# Nanobody substitutions against a RES domain-containing protein

The target is a RES domain-containing protein from Microbacteriaceae, possibly a single domain of it, and the binder is a 122-residue nanobody.

Target sequence: MLLHRVFLHDPAAAPGKSGHATYLHKPQGAGRWDNPALYDAWYLSPAAEGAVGETLGNLATWSADMLEHPSGLRRALATFSVDDDLSIFDFDDTTNLQHLGMRPSQVVIRNKAFTQSKAAALFAETHHDGRRRWAGVSWWSYHRPSWRNVMLWATPAEPAPLTLQSVQPLTLSSISVIEAARALSKPLP

Starting design: QVQLQESGGGLVQPGGSLRLSCAASGFTFEMEDMSWVRQAPGEGREWVSRISDDGDDTYYADSVKGRFTIARDNVKNTLYLLMDSLKSDDTAVYYCARHDDPHSWDIESLYWGQGTQVTVSS

Computed backbone of the complex, before any changes:
Amino acid sequence: MLLHRVFLHDPAAAPGKSGHATYLHKPQGAGRWDNPALYDAWYLSPAAEGAVGETLGNLATWSADMLEHPSGLRRALATFSVDDDLSIFDFDDTTNLQHLGMRPSQVVIRNKAFTQSKAAALFAETHHDGRRRWAGVSWWSYHRPSWRNVMLWATPAEPAPLTLQSVQPLTLSSISVIEAARALSKPLP
Amino acid sequence: QVQLQESGGGLVQPGGSLRLSCAASGFTFEMEDMSWVRQAPGEGREWVSRISDDGDDTYYADSVKGRFTIARDNVKNTLYLLMDSLKSDDTAVYYCARHDDPHSWDIESLYWGQGTQVTVSS
Repeated sequence: MLLHRVFLHDPAAAPGKSGHATYLHKPQGAGRWDNPALYDAWYLSPAAEGAVGETLGNLATWSADMLEHPSGLRRALATFSVDDDLSIFDFDDTTNLQHLGMRPSQVVIRNKAFTQSKAAALFAETHHDGRRRWAGVSWWSYHRPSWRNVMLWATPAEPAPLTLQSVQPLTLSSISVIEAARALSKPLP
Repeated sequence: QVQLQESGGGLVQPGGSLRLSCAASGFTFEMEDMSWVRQAPGEGREWVSRISDDGDDTYYADSVKGRFTIARDNVKNTLYLLMDSLKSDDTAVYYCARHDDPHSWDIESLYWGQGTQVTVSS
């Protein structure tokens, strides 16, 4: 399974350093599923255009300057692979929501304390042998409900099983940008 | 197209107060967390405060807790920083910043505006 992330790319950054695709910026705590006292969170998109939409979808208009940052760095698309058998709790599954006592509208509510408490409860679930039951969660994009979002938790003892496959600098000609623009009805110049 | 226009800076005495404002446009302001960041002369950028998209969660750097208050008006697309009990160490350019990566606190990943100067001196 391929998972994608848009990030600020420093081509000179070494693995594990700021500006590298494998670096998680900290502290965390403001994300929908964040619990930084328990784990680090990797926010990823199965669709490359979905990752672009998550980053740029709130802009009123799309232009080349959206791919640049005041720091002078440019946005790039990281592509990771994970095993297809990775256990992910799907919030778009009615049976799963019933087990948590949730309604679909509560998955995307603005009450982060509520959503973070549900993520903490899922993180604590184990098989009877003590192995962690879930590697993370999946839900739908606010920007486009047909897009999926994934969050994978990581700890020093249980790192996220992500293998970096590629880093592509983004331009207005990038297929992921063109597809996101079409999907969100954002005219490109 | 994204515009963050800070205002309300100035020269104040130690112990004085200021209200900073940031008019935001070019994005869906009410769907994004916002921050204040400052930069003193010859120093790196320092994160000051963050407010959630709906205004329900606020966060402060230890250096400003109890003295500064962040607020937002999602009807007017405006972010505020109410600064009380100002000290000489608060002298800096203050930037309004959007969190265009909603899952990151990293100061280097923020999108910041033009800034407004705050000078605290007797």

All structures are computed, and each verdict on binding is a prediction drawn from the modelled interface, not a measurement. Numbering is sequential along each chain and follows no antibody scheme.

In the starting design, CDR1 lies along the target's N58–A60 loop, where binder G26 and T28 form backbone hydrogen bonds, F27 rests against target L59, and E32 bonds to target N58. Binder D33 forms a salt bridge with target K112, while CDR2 meets target A30 and R110. In CDR3, D100 pairs with target R75, H103 lies against target Y43, and W105 and D106 engage the target's H25–A30 loop. Binder L110, Y111 and W112 gather around target H69 and P70. This design is the first incumbent, the running best on which each substitution is made.

## 1. E30S

With E30S in CDR1, the design ranks about level with the incumbent, which stays. The glutamate only grazes target R110, whereas the serine hydrogen-bonds to it through its backbone. Binder T28 meanwhile loses a hydrogen bond to target N58, so gain and loss may cancel.

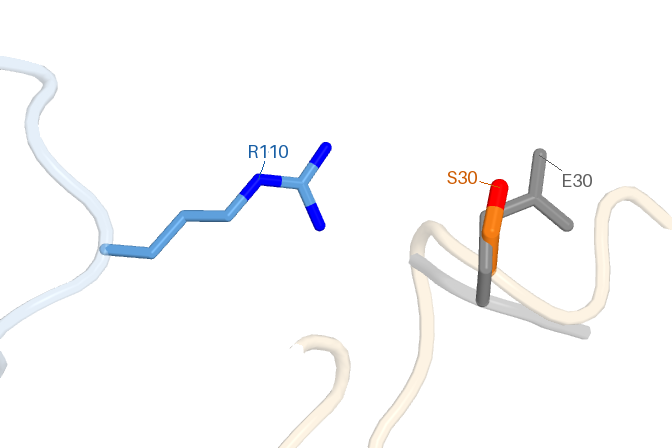
E30S beside target R110, with the old side chain in gray, the new one in orange and the target in blue. Only one of the repeated predictions is pictured each time, with dashes for its possible hydrogen bonds; the discussion ignores those that don't recur across predictions.

## 2. R98Q

Predicted affinity decreases sharply with R98Q in CDR3, and the substitution is dropped. The arginine makes only glancing contact with target N58 and L59, yet with glutamine the binder cannot be placed reliably. The contacts do not explain so large an effect.

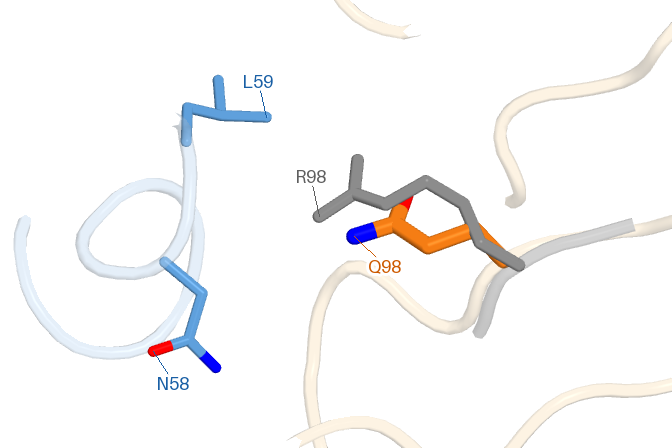
R98Q with target N58 and L59.

## 3. Y111F

Y111F in CDR3 leaves predicted affinity essentially unchanged, and the tyrosine stays. Both rings sit against target P70, suggesting that the hydroxyl adds little in this design.

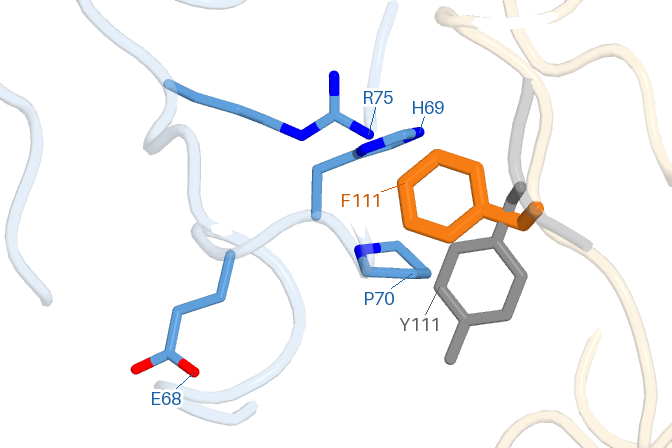
Y111F with target E68, H69, P70 and R75.

## 4. H103E

The design carrying H103E in CDR3 ranks far lower and is set aside. Histidine lies against target Y43, while glutamate yields no dependable binding arrangement. A charged carboxylate is probably a poor replacement for a ring beside this aromatic side chain.

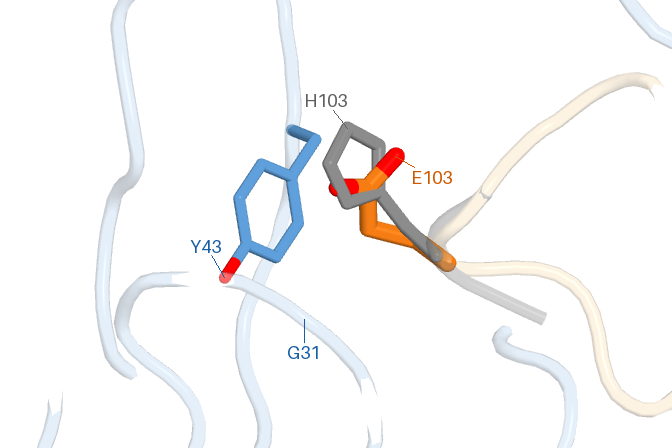
H103E near target G31 and Y43.

## 5. D33Y

D33Y in CDR1 brings a large decrease in predicted affinity, so the aspartate remains. It forms a salt bridge with target K112, and with tyrosine the complex is no longer modelled with confidence. The lost charge, the added bulk or both may be responsible.

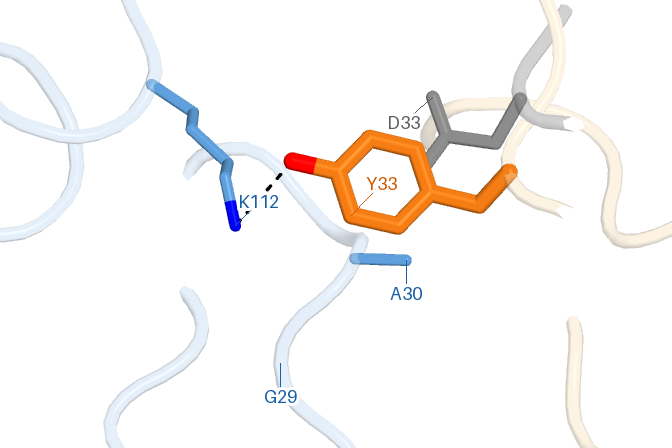
D33Y with target G29, A30 and K112.

## 6. D54Q and D100E

Combining D54Q in CDR2 with D100E in CDR3 gives about the same rank, and neither is carried forward. Glutamine rests against target R110 as the aspartate does, and E100 preserves the salt bridge to target R75. Both positions appear to have room for a longer side chain, at least when changed together.

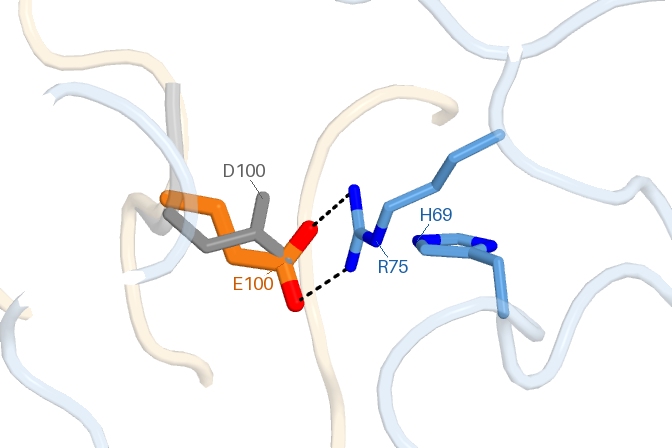
D100E beside target H69 and R75.

## 7. R98L

With R98L, the design ranks far below the incumbent and is discarded. The arginine's faint contacts with target N58 and L59 give way to an uncertain placement of the binder. Since polar and hydrophobic replacements fare alike, R98 may support the shape of CDR3 or balance nearby acidic residues.

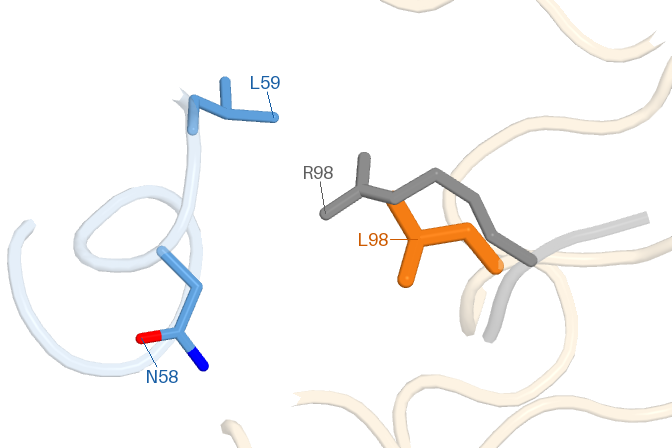
R98L with target N58 and L59.

## 8. E32D

Shortening a CDR1 side chain with E32D decreases predicted affinity steeply, and the incumbent stands. Glutamate both lies against target N58 and hydrogen-bonds to it, whereas aspartate gives no trustworthy model of the complex. The charge is the same, so reach or geometry probably matters here.

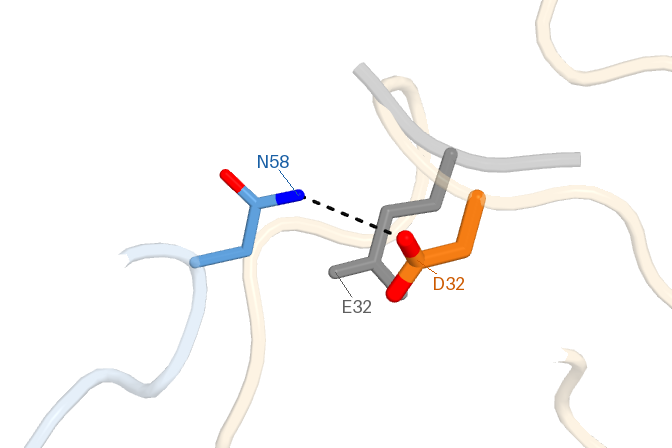
E32D beside target N58.

## 9. T28V

T28V in CDR1 ranks on a par with the incumbent and is not adopted. Valine keeps the backbone hydrogen bond with target N58 and trades threonine's additional bond for packing against that residue. The hydroxyl seems dispensable when a similar shape takes its place.

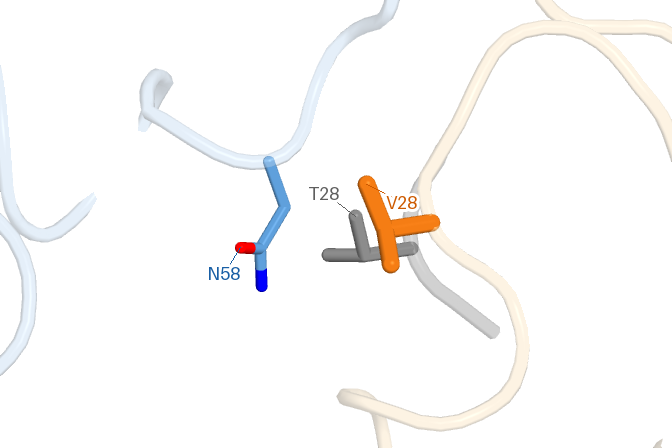
T28V beside target N58.

## 10. S109L

Predicted affinity increases with S109L in CDR3, and this design becomes the incumbent. Serine scarcely reaches target L8 and H69, while leucine settles against target L8 and H25, plausibly filling space with nonpolar surface.

Nearby, binder S104 gains a hydrogen bond to the backbone of target H25, and binder W105 gains a backbone bond with target P27, although binder W112 loses its packing against target H69. Some of the benefit may therefore come from a better-seated CDR3.

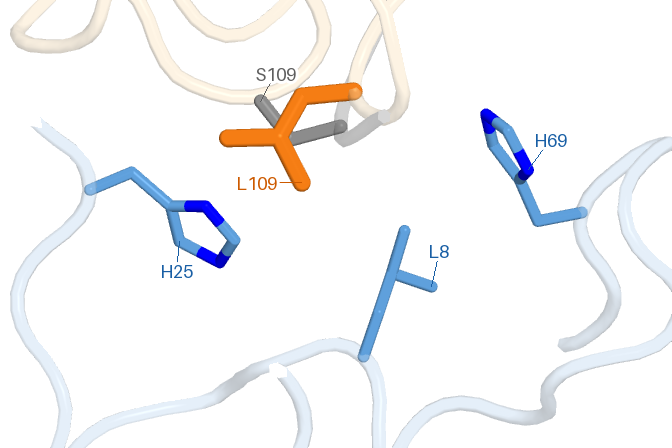
S109L with target L8, H25 and H69.

## 11. D106Y

The design with D106Y in CDR3 ranks lower, so the aspartate is retained. Tyrosine still lies against target H25 but no longer hydrogen-bonds to it, and binder W112 loses its packing against target P70. A small polar partner appears to suit this histidine better than a large ring.

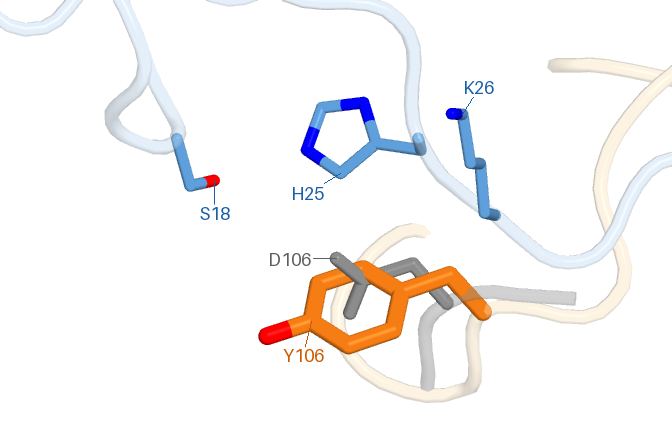
D106Y near target S18, H25 and K26.

## 12. W105F and Y111W

Together, W105F and Y111W in CDR3 rank higher, and both pass into the new incumbent. F105 keeps the backbone bond with target P27 and the packing against P27 and Q28, and extends that packing to target G29 and A30. The smaller ring may fit this loop more closely.

W111 stays against target P70 but lacks the contact with target H69 and the hydrogen bond to target R75 that tyrosine makes in the previous incumbent. This design alone cannot separate the two substitutions.

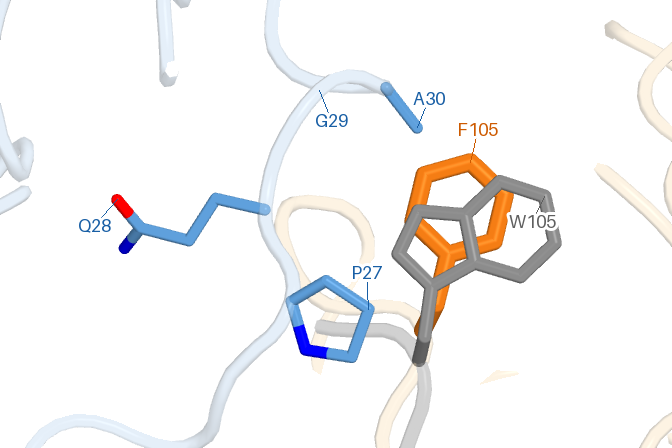
W105F with target P27, Q28, G29 and A30.

## 13. S104Y

S104Y in CDR3 decreases predicted affinity greatly and is rejected. Serine nestles against target H25 and bonds to its backbone. Tyrosine instead meets target L24 and bonds to the backbone of target Y43, and the binder shifts. Binder H103 loses its packing against target G31, while binder F105 loses its backbone bond with target P27 and its packing against Q28. The ring is probably too large for the serine's niche.

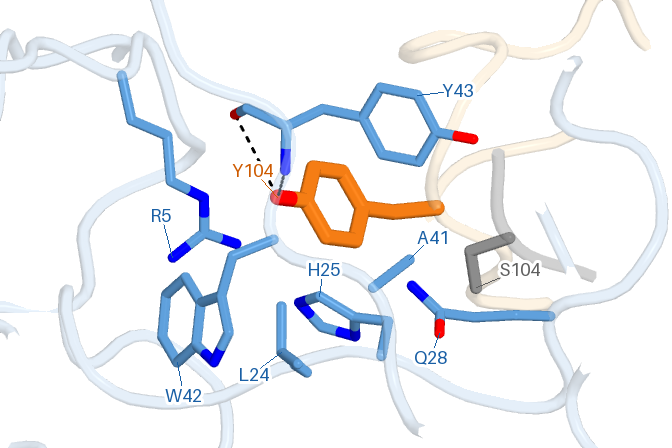
S104Y among target residues including L24, H25, Q28 and Y43.

## 14. R50M and H103Q

Pairing R50M in CDR2 with H103Q in CDR3 ranks lower, leaving the incumbent in place. Methionine keeps the contact with target A30 and removes a positive charge close to target K112, which ought to help. Glutamine keeps the packing against target Y43 but not G31, and binder W112 slips from target P70. Losing the histidine ring is a plausible cause, consistent with H103E, but neither substitution is isolated.

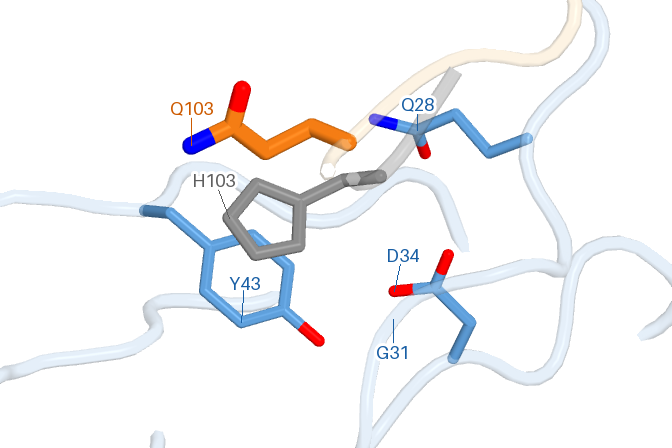
H103Q with target Q28, G31, D34 and Y43.

## 15. R98Q and F105W

The combination of R98Q and F105W ranks far lower, and neither is kept. In the incumbent, binder R98 just brushes target L59 and binder F105 covers target P27–A30; after the substitutions, no reliable complex emerges. R98Q is the likelier cause, since it has this effect alone in design 2, while earlier designs accommodate W105.

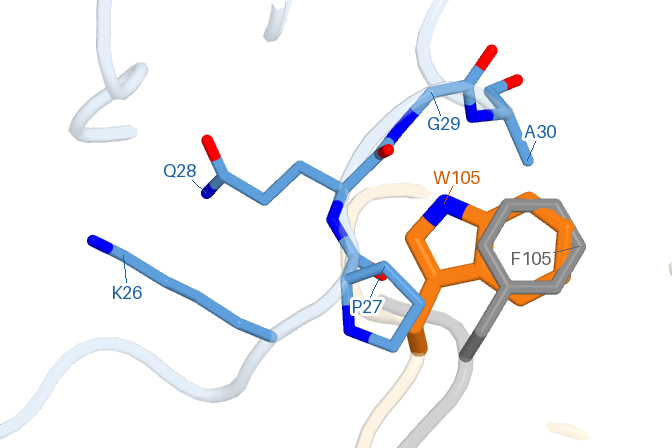
F105W along target K26 through A30.

## 16. W111Y

Restoring tyrosine with W111Y increases predicted affinity, and the design takes over as incumbent. Tryptophan lies only against target P70, whereas tyrosine also meets target H69 and hydrogen-bonds to target R75. These gains apparently outweigh the loss of binder W112's packing against target P70. The bond to R75 is absent from the starting design, which may explain why Y111F makes no difference there.

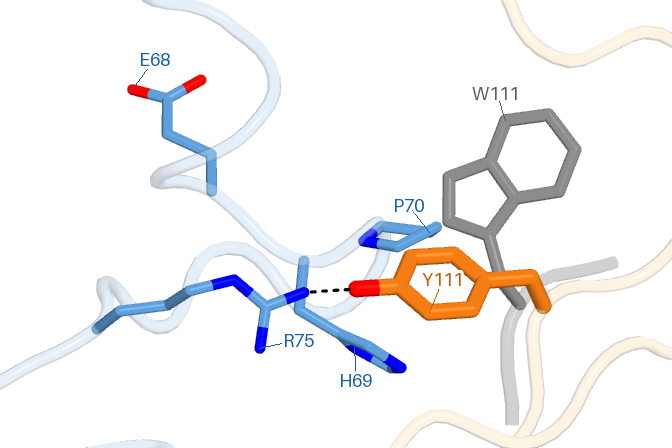
W111Y with target E68, H69, P70 and R75.

## The final design

Design 16 is the best overall. It carries S109L and W105F and ranks far higher than the start, with a moderately confident predicted interface. It differs from design 10 only by W105F and outranks it by way of design 12, which supports a benefit from the phenylalanine itself.

Final sequence: QVQLQESGGGLVQPGGSLRLSCAASGFTFEMEDMSWVRQAPGEGREWVSRISDDGDDTYYADSVKGRFTIARDNVKNTLYLLMDSLKSDDTAVYYCARHDDPHSFDIELLYWGQGTQVTVSS

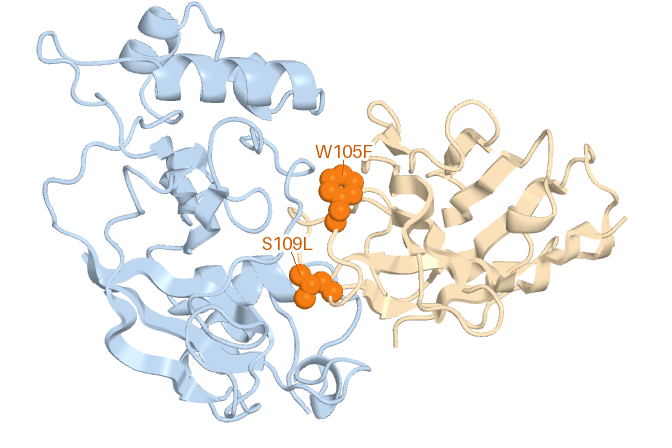
The whole final complex, with the target in pale blue, the binder in pale orange and the side chains that differ from the start as orange spheres.

## What this target wants from a binder

The predictions favor a CDR3 fitted closely to the target's H25–G31 loop. On the binder, that means histidine at 103, a small polar residue at 104, phenylalanine over tryptophan at 105, a hydrogen-bonding aspartate at 106 and a hydrophobic leucine at 109. In that setting, tyrosine at 111 suits target H69, P70 and R75 better than tryptophan. An acid at binder position 100 also pairs with target R75, seemingly at either length.

In CDR1, the predictions favor backbone pairing with the target's N58–A60 loop, the full reach of E32 toward target N58, and D33 opposite target K112. Binder positions 28 and 30 tolerate the replacements tried. The binder changes to avoid are bulky rings at 33, 104 or 106, an acid at 103, a shorter acid at 32, and the loss of R98, which appears important despite making so little contact with the target.